Designing a minibinder against serine O-acetyltransferase from Niabella

Target sequence: MSSKNFIKLLLQNNAKLGNLPDKDLAHQFIDDIFQFLFIPKTGVNQKESDLEKGFYSLQSHLATLIYDVVNDGAKSQQAVEVFFAALPDIYATLQDDAAAFVANDPAALNVSQILQTYPGFYAIAVYRISNQLRKQGIRGLPRLFAEYAHSKTGIDIHPYATIGKNFL

Starting binder sequence: SILDGLSEAELSRLAFEAHKILYREYRESGDPDVEEAYNKFVQELFGGRNFDAAIETYREAQQ

A model of the two together, with the target as the first chain:
Amino acid sequence: MSSKNFIKLLLQNNAKLGNLPDKDLAHQFIDDIFQFLFIPKTGVNQKESDLEKGFYSLQSHLATLIYDVVNDGAKSQQAVEVFFAALPDIYATLQDDAAAFVANDPAALNVSQILQTYPGFYAIAVYRISNQLRKQGIRGLPRLFAEYAHSKTGIDIHPYATIGKNFL
Amino acid sequence: SILDGLSEAELSRLAFEAHKILYREYRESGDPDVEEAYNKFVQELFGGRNFDAAIETYREAQQ
Repeated sequence: MSSKNFIKLLLQNNAKLGNLPDKDLAHQFIDDIFQFLFIPKTGVNQKESDLEKGFYSLQSHLATLIYDVVNDGAKSQQAVEVFFAALPDIYATLQDDAAAFVANDPAALNVSQILQTYPGFYAIAVYRISNQLRKQGIRGLPRLFAEYAHSKTGIDIHPYATIGKNFL
Repeated sequence: SILDGLSEAELSRLAFEAHKILYREYRESGDPDVEEAYNKFVQELFGGRNFDAAIETYREAQQ
């Protein structure tokens, strides 16, 4: 195969690759939502308006990621509404998960330590976020999120897995 | 305005591409003007569901 023919083949194949979510943008969403939920800034007098700004930022961020998958602005915004309507229940479940870590680990000081430092808790948090999008039929993103959590923690939890409360 | 005559599909595409640009600037900058523009943009985009206003905020921020 000549170099010209190989370059032409690459151009043809690259044109057939669909729009995929930006990996860095997907990873940043996971970092941002985990910090929003569990890692308040110390020494900062947090206001309700600051949380509201963060919430709009997370909604817009997720909508942008879903848009890259579905290519439909209305469908993306609707999927974000469904996700964030489920988020309070996900949050409550994750608080129960953290309490279970404390109960089962004699070295754990308190729930706050679990929320902020434990890789196992981080991996489960990403799993529950990813699983919610999987339940909504959103393709691509659940696996990108799970792979990111695996790379950070060494723990691989598939988004399609069934994990009940207090998985320990 | 230049946005008149664009479909909802065209407006949403522009708005989500603008979000990617503003988010990167916001994440990398400590500049209060960048933060203000980003926060206004996301509030218009999702709080107000106004693609036109969000795109206009983006355009003003890029001047």

All structures and outcomes here come from a computational model, so they are plausible predictions that no experiment has verified.

What happens when the starting binder takes R27M and R49K together? The predicted effect is strongly negative. At the end of the binder's first helix, R27 rests against target Q28, which methionine only grazes. In the binder's loop, K49 keeps the salt bridge to target E81 but loses arginine's close packing there. Either mutation could be responsible.

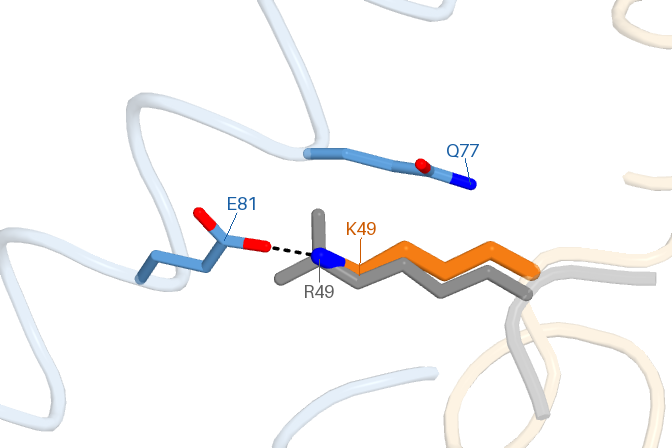
R49K beside target Q77 and E81, with the old side chain in gray, the new one in orange and target residues in blue. The close-ups each come from a single predicted structure, whose polar contacts are dashed; the description keeps to bonds found in a majority of the models.

How does Y23H, in the first helix, fare? This candidate comes out far behind the parent, still the starting design. Tyrosine lies against target L25, Q28 and H61 and hydrogen-bonds to D32. The shorter histidine hardly reaches them, so it probably can neither fill the site nor supply that bond. Binder N39 also loses contact with target K53.

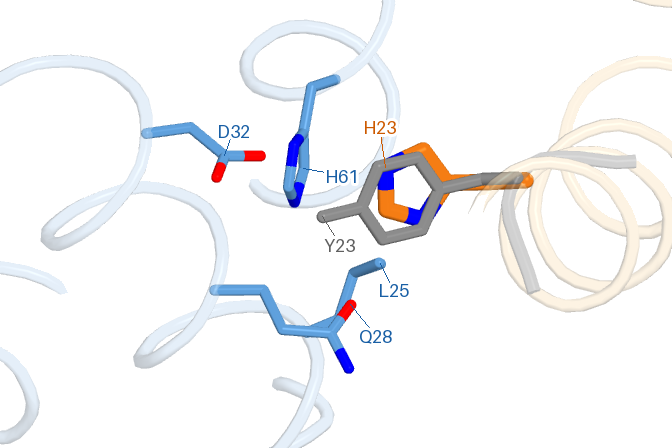
Y23H with target L25, Q28, D32 and H61.

What does R27Q do? Its predicted effect is negative. Glutamine sits against target Q28 just as arginine does, so the contacts alone do not explain the drop. Removing a positive charge near the target's acidic D32 is one possible cause.

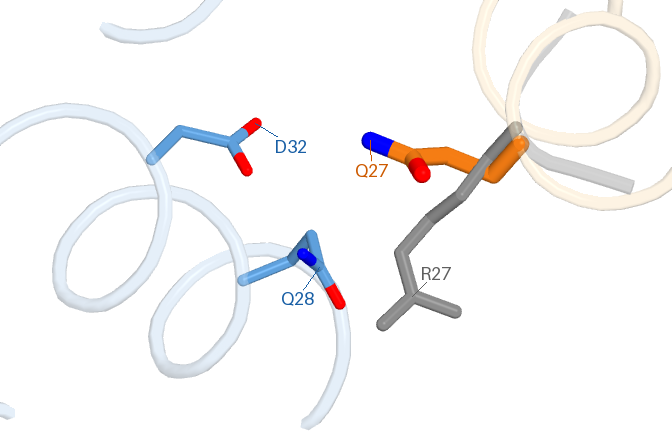
R27Q with target Q28 and D32.

Does N39H, in the second helix, make a difference? The prediction is essentially unchanged, and the parent stays. Asparagine and histidine both lean on target K53, a contact that seems to tolerate either shape.

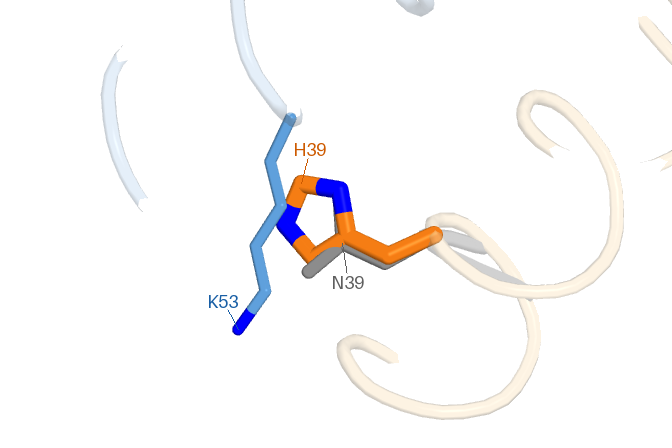
N39H with target K53.

What about Y23S? It falls far behind in the prediction. The model cannot place this binder with confidence, so its contacts are unknown. Serine has a hydroxyl but lacks the ring that carries tyrosine's hydroxyl out to target D32 and covers L25, Q28 and H61. As with histidine, lost reach and bulk are the likely trouble.

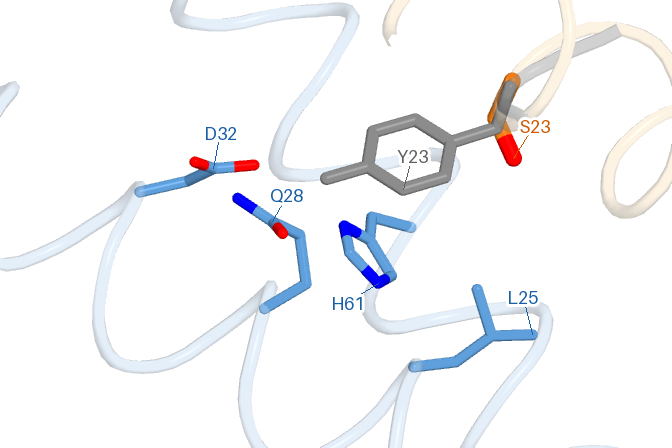
Y23S with target L25, Q28, D32 and H61.

How does R27H compare with the parent? It comes out behind. Histidine only brushes target Q28, where arginine makes firm contact. Like glutamine, it is shorter and usually uncharged, which suggests that this position prefers a long, positive side chain.

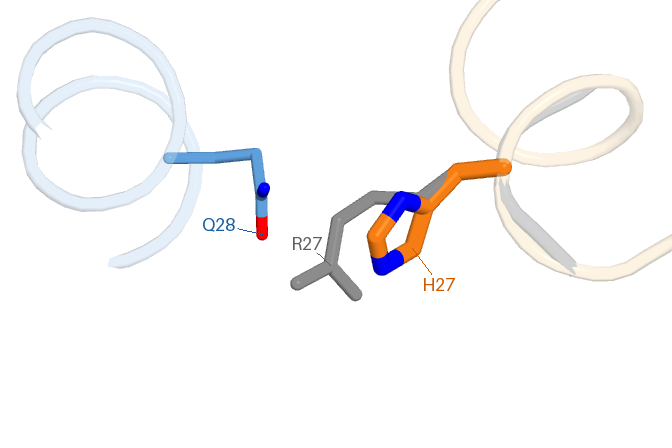
R27H with target Q28.

What comes of A9E, early in the first helix? The predicted effect is positive, and this candidate becomes the parent. Alanine has no stable contact with the target. Glutamate reaches across to hydrogen-bond with target Y67 and the backbone of G73, and it lies against D72. These additions apparently outweigh both the like charge of D72 and a lost contact between binder F46 and target Q77.

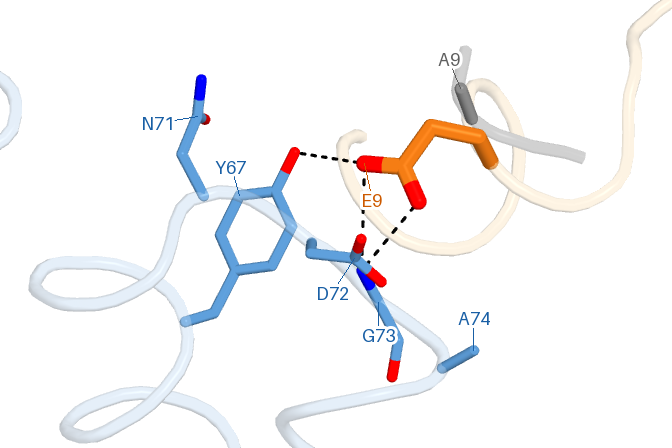
A9E with target Y67, N71, D72, G73 and A74.

And if S12L and V42N are added together? The pair comes out ahead, and both mutations are carried forward. In the first helix, serine only skims target G73, whereas the larger leucine settles against G73 and Q77. In the second, asparagine keeps valine's contacts with target Y56 and S57 and replaces packing against S60 with a hydrogen bond.

Elsewhere, binder F16 gains contact with target S76 and binder H19 with target T64, while E9 loses its bond to target Y67 and R27 loses a salt bridge it makes to target D32 in the parent. This candidate alone cannot show which mutation helps.

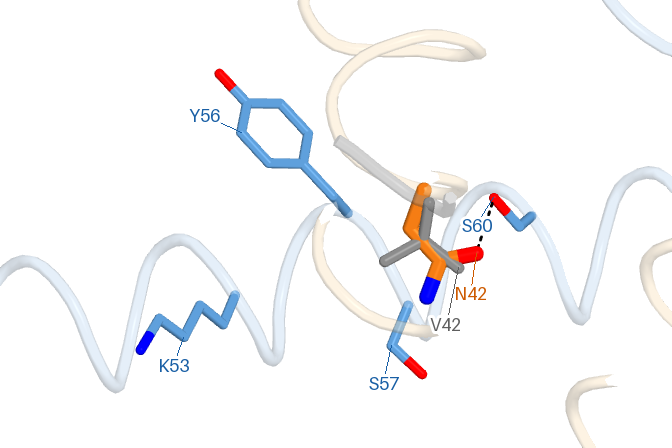
V42N with target K53, Y56, S57 and S60.

What is the result of pairing R27H with L45V? The predicted effect is large and negative. Histidine gives up arginine's hydrogen bond and close contact with target Q28. In the second helix, leucine and valine both meet the target only faintly, around S60. Binder F16 loses target S76, and new contacts from binder F46 to target Y56 and binder R49 to target Q77 do not compensate. R27H was already unfavorable alone, but on another parent, so valine's share is uncertain.

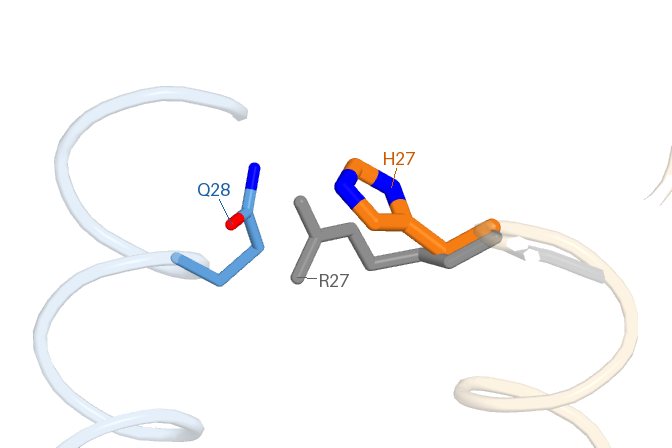
R27H with target Q28.

How does F46M, in the second helix, turn out? It finishes ahead in the prediction and becomes the parent. Methionine keeps phenylalanine's contacts with target Q59, S60, A63 and V80 and adds Q77, which binder F51 lets go. Its flexible chain may follow this surface better than a rigid ring does. The E9 hydrogen bond to target Y67 and the R27 salt bridge to target D32 also return.

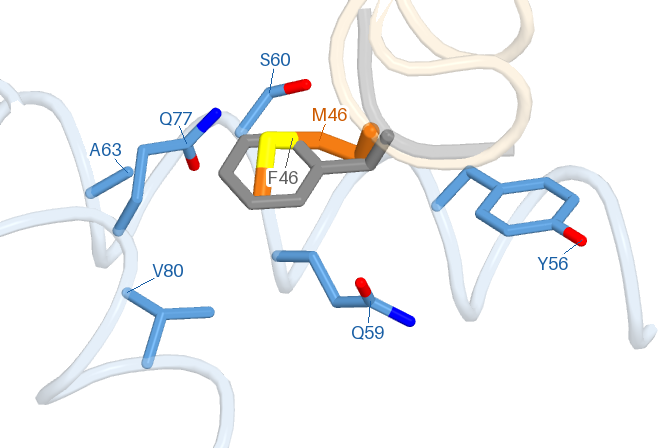
F46M with target Y56, Q59, S60, A63, Q77 and V80.

What does M46L do at the same position? The predicted effect is negative. Leucine holds on to target Q59 and S60 but loses A63, Q77 and V80, although binder F51 regains Q77. Hydrophobicity alone seems insufficient, since methionine and phenylalanine both extend farther across the patch.

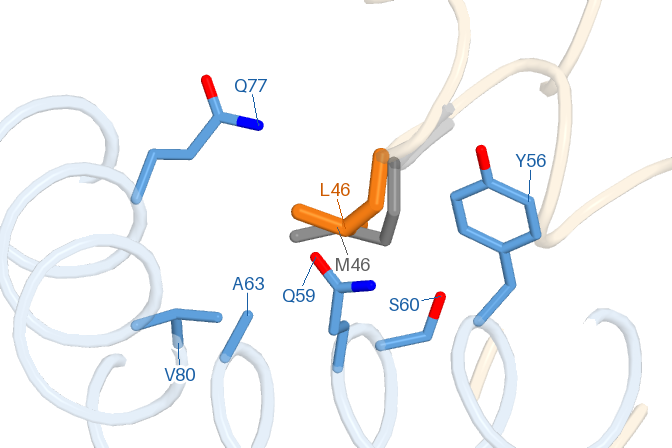
M46L with target Y56, Q59, S60, A63, Q77 and V80.

Does N42T shift the prediction? It comes out about level, so N42 stays. Threonine still meets target Y56 and S57, and it rests against S60 where asparagine forms a hydrogen bond. Binder H19 switches its own hydrogen bond from target T64 to S60, which may make up the difference.

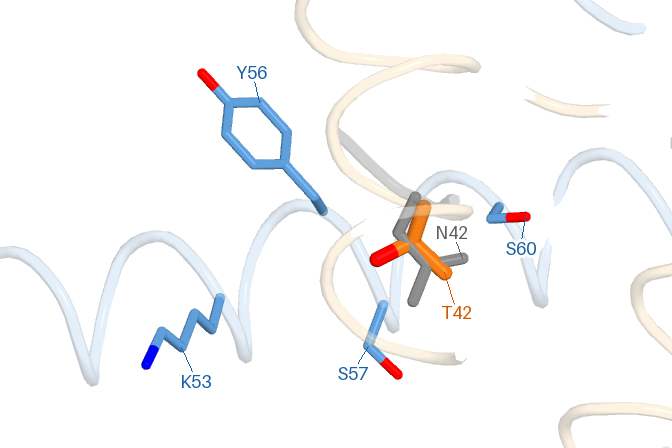
N42T with target K53, Y56, S57 and S60.

How do L12I and N39K fare together? This candidate falls behind the parent. Isoleucine, branched closer to the backbone, keeps target G73 but misses Q77. Lysine still touches target K53 but brings a positive charge near target K41. Binder E9, F16 and Y38 lose interactions with target D72, S76 and S57 respectively, though binder N42 gains some with S57 and S60. Poorer packing, repulsion or both could be at work.

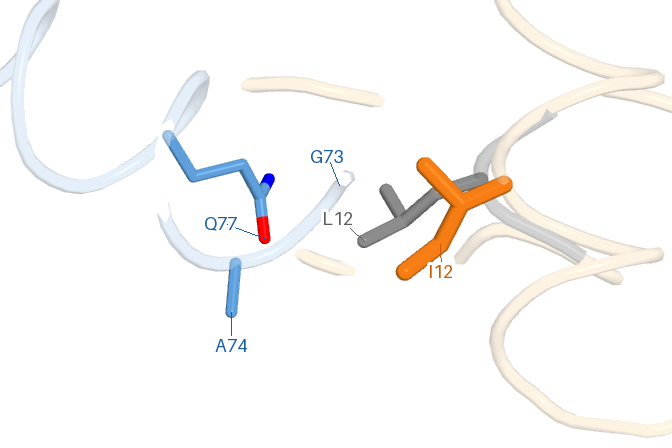
L12I with target G73, A74 and Q77.

What about Q43L, in the second helix? The predicted effect is neutral, and the mutation is not kept. Glutamine and leucine both lie against target Y56, and binder N42 picks up packing against target S60. The aromatic ring of Y56 appears to accept either a polar or a nonpolar neighbor.

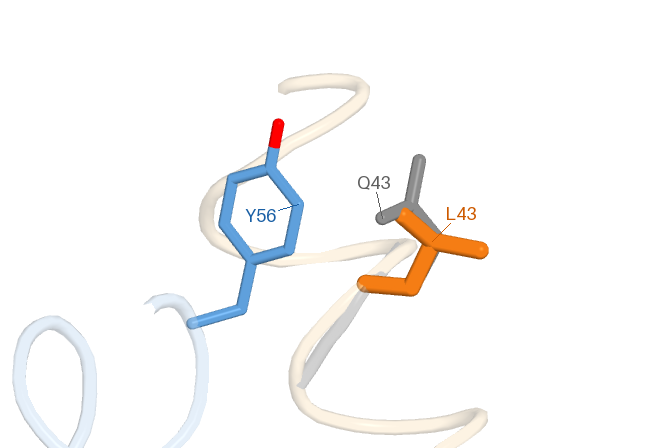
Q43L with target Y56.

What happens when N42V restores the original residue? The candidate ties with the parent, which is retained. Valine contacts target Y56, S57 and S60 without asparagine's hydrogen bond. Binder H19 again moves its bond from target T64 to S60, while binder F16 loses target S76 and binder M46 loses target A63. Since undoing V42N costs little here, S12L probably supplied most of that pair's earlier gain.

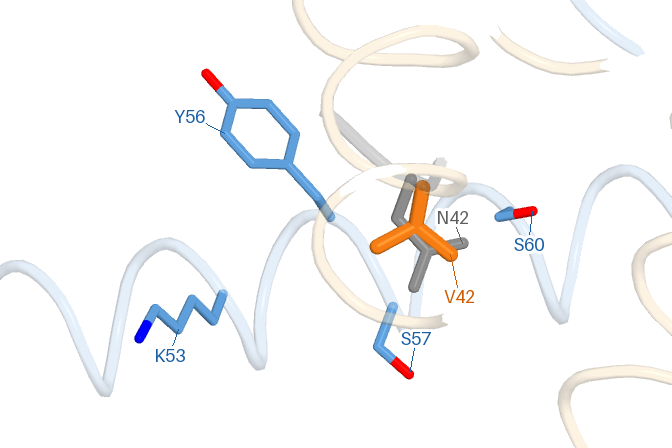
N42V with target K53, Y56, S57 and S60.

What do R27K and N39S do in combination? The prediction hardly moves, and neither is adopted. Lysine loses arginine's contact with target Q28 but keeps the salt bridge to D32, while serine, like asparagine, touches target K53. Although the mutations are not separated, this fits the idea that positive charge is what matters at binder position 27.

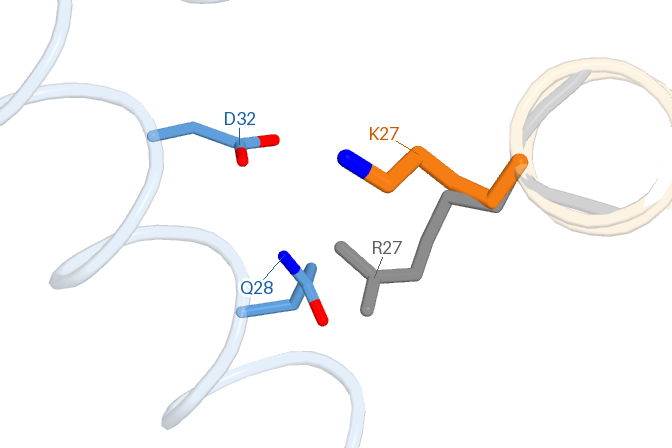
R27K with target Q28 and D32.

How does E9S with R13Y compare? It comes out even, leaving the parent in place. Serine loses glutamate's contacts with target Y67, D72 and G73, while tyrosine, a turn along the first helix, lies against Y67 as arginine does. The contacts do not explain why losing E9 costs so little. Tyrosine may compensate, or relief of repulsion from target D72 may help.

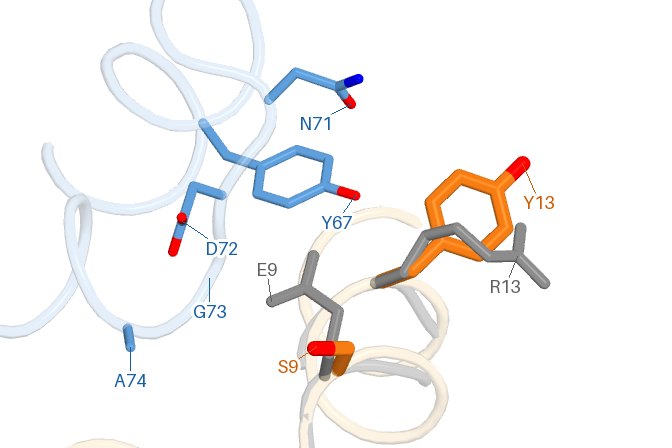
E9S and R13Y with target Y67, N71, D72, G73 and A74.

The best design overall carries A9E, S12L, V42N and F46M. It comes out far ahead of the start in the prediction, and its modelled interface is confident.

Final binder sequence: SILDGLSEEELLRLAFEAHKILYREYRESGDPDVEEAYNKFNQELMGGRNFDAAIETYREAQQ

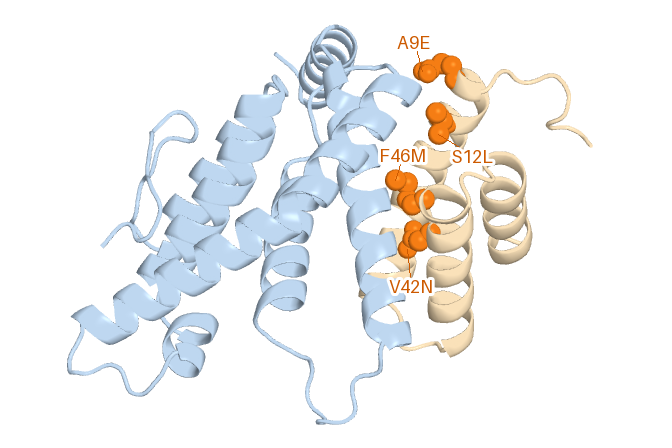
The final complex, with the target in pale blue, the binder in pale orange and side chains that differ from the start as orange spheres.

What, then, does this target want from a binder? In the first helix, the predictions favor tyrosine at position 23, spanning target L25, Q28 and H61 and bonding to D32, with a long, positive residue at 27 near that same aspartate. They also favor leucine at 12 against target G73 and Q77. Glutamate at 9 improves on alanine, though serine does as well when paired with Y13. Binder F16, H19 and K20 cover the middle of the site around target T64, with K20 pairing with target D68, but these were never varied.

In the second helix, the predictions favor methionine at 46, stretching from target Q59 to V80. Binder position 42 accepts asparagine, threonine or valine, 43 accepts glutamine or leucine, and 39 accepts asparagine or histidine and probably serine. In the loop, binder R49 pairs with target E81.

The predictions argue against shorter side chains at binder position 23, uncharged ones at 27 and leucine at 46. R49K, L45V, L12I and N39K appear only in unfavorable pairs, so they deserve caution, although their individual effects are unknown.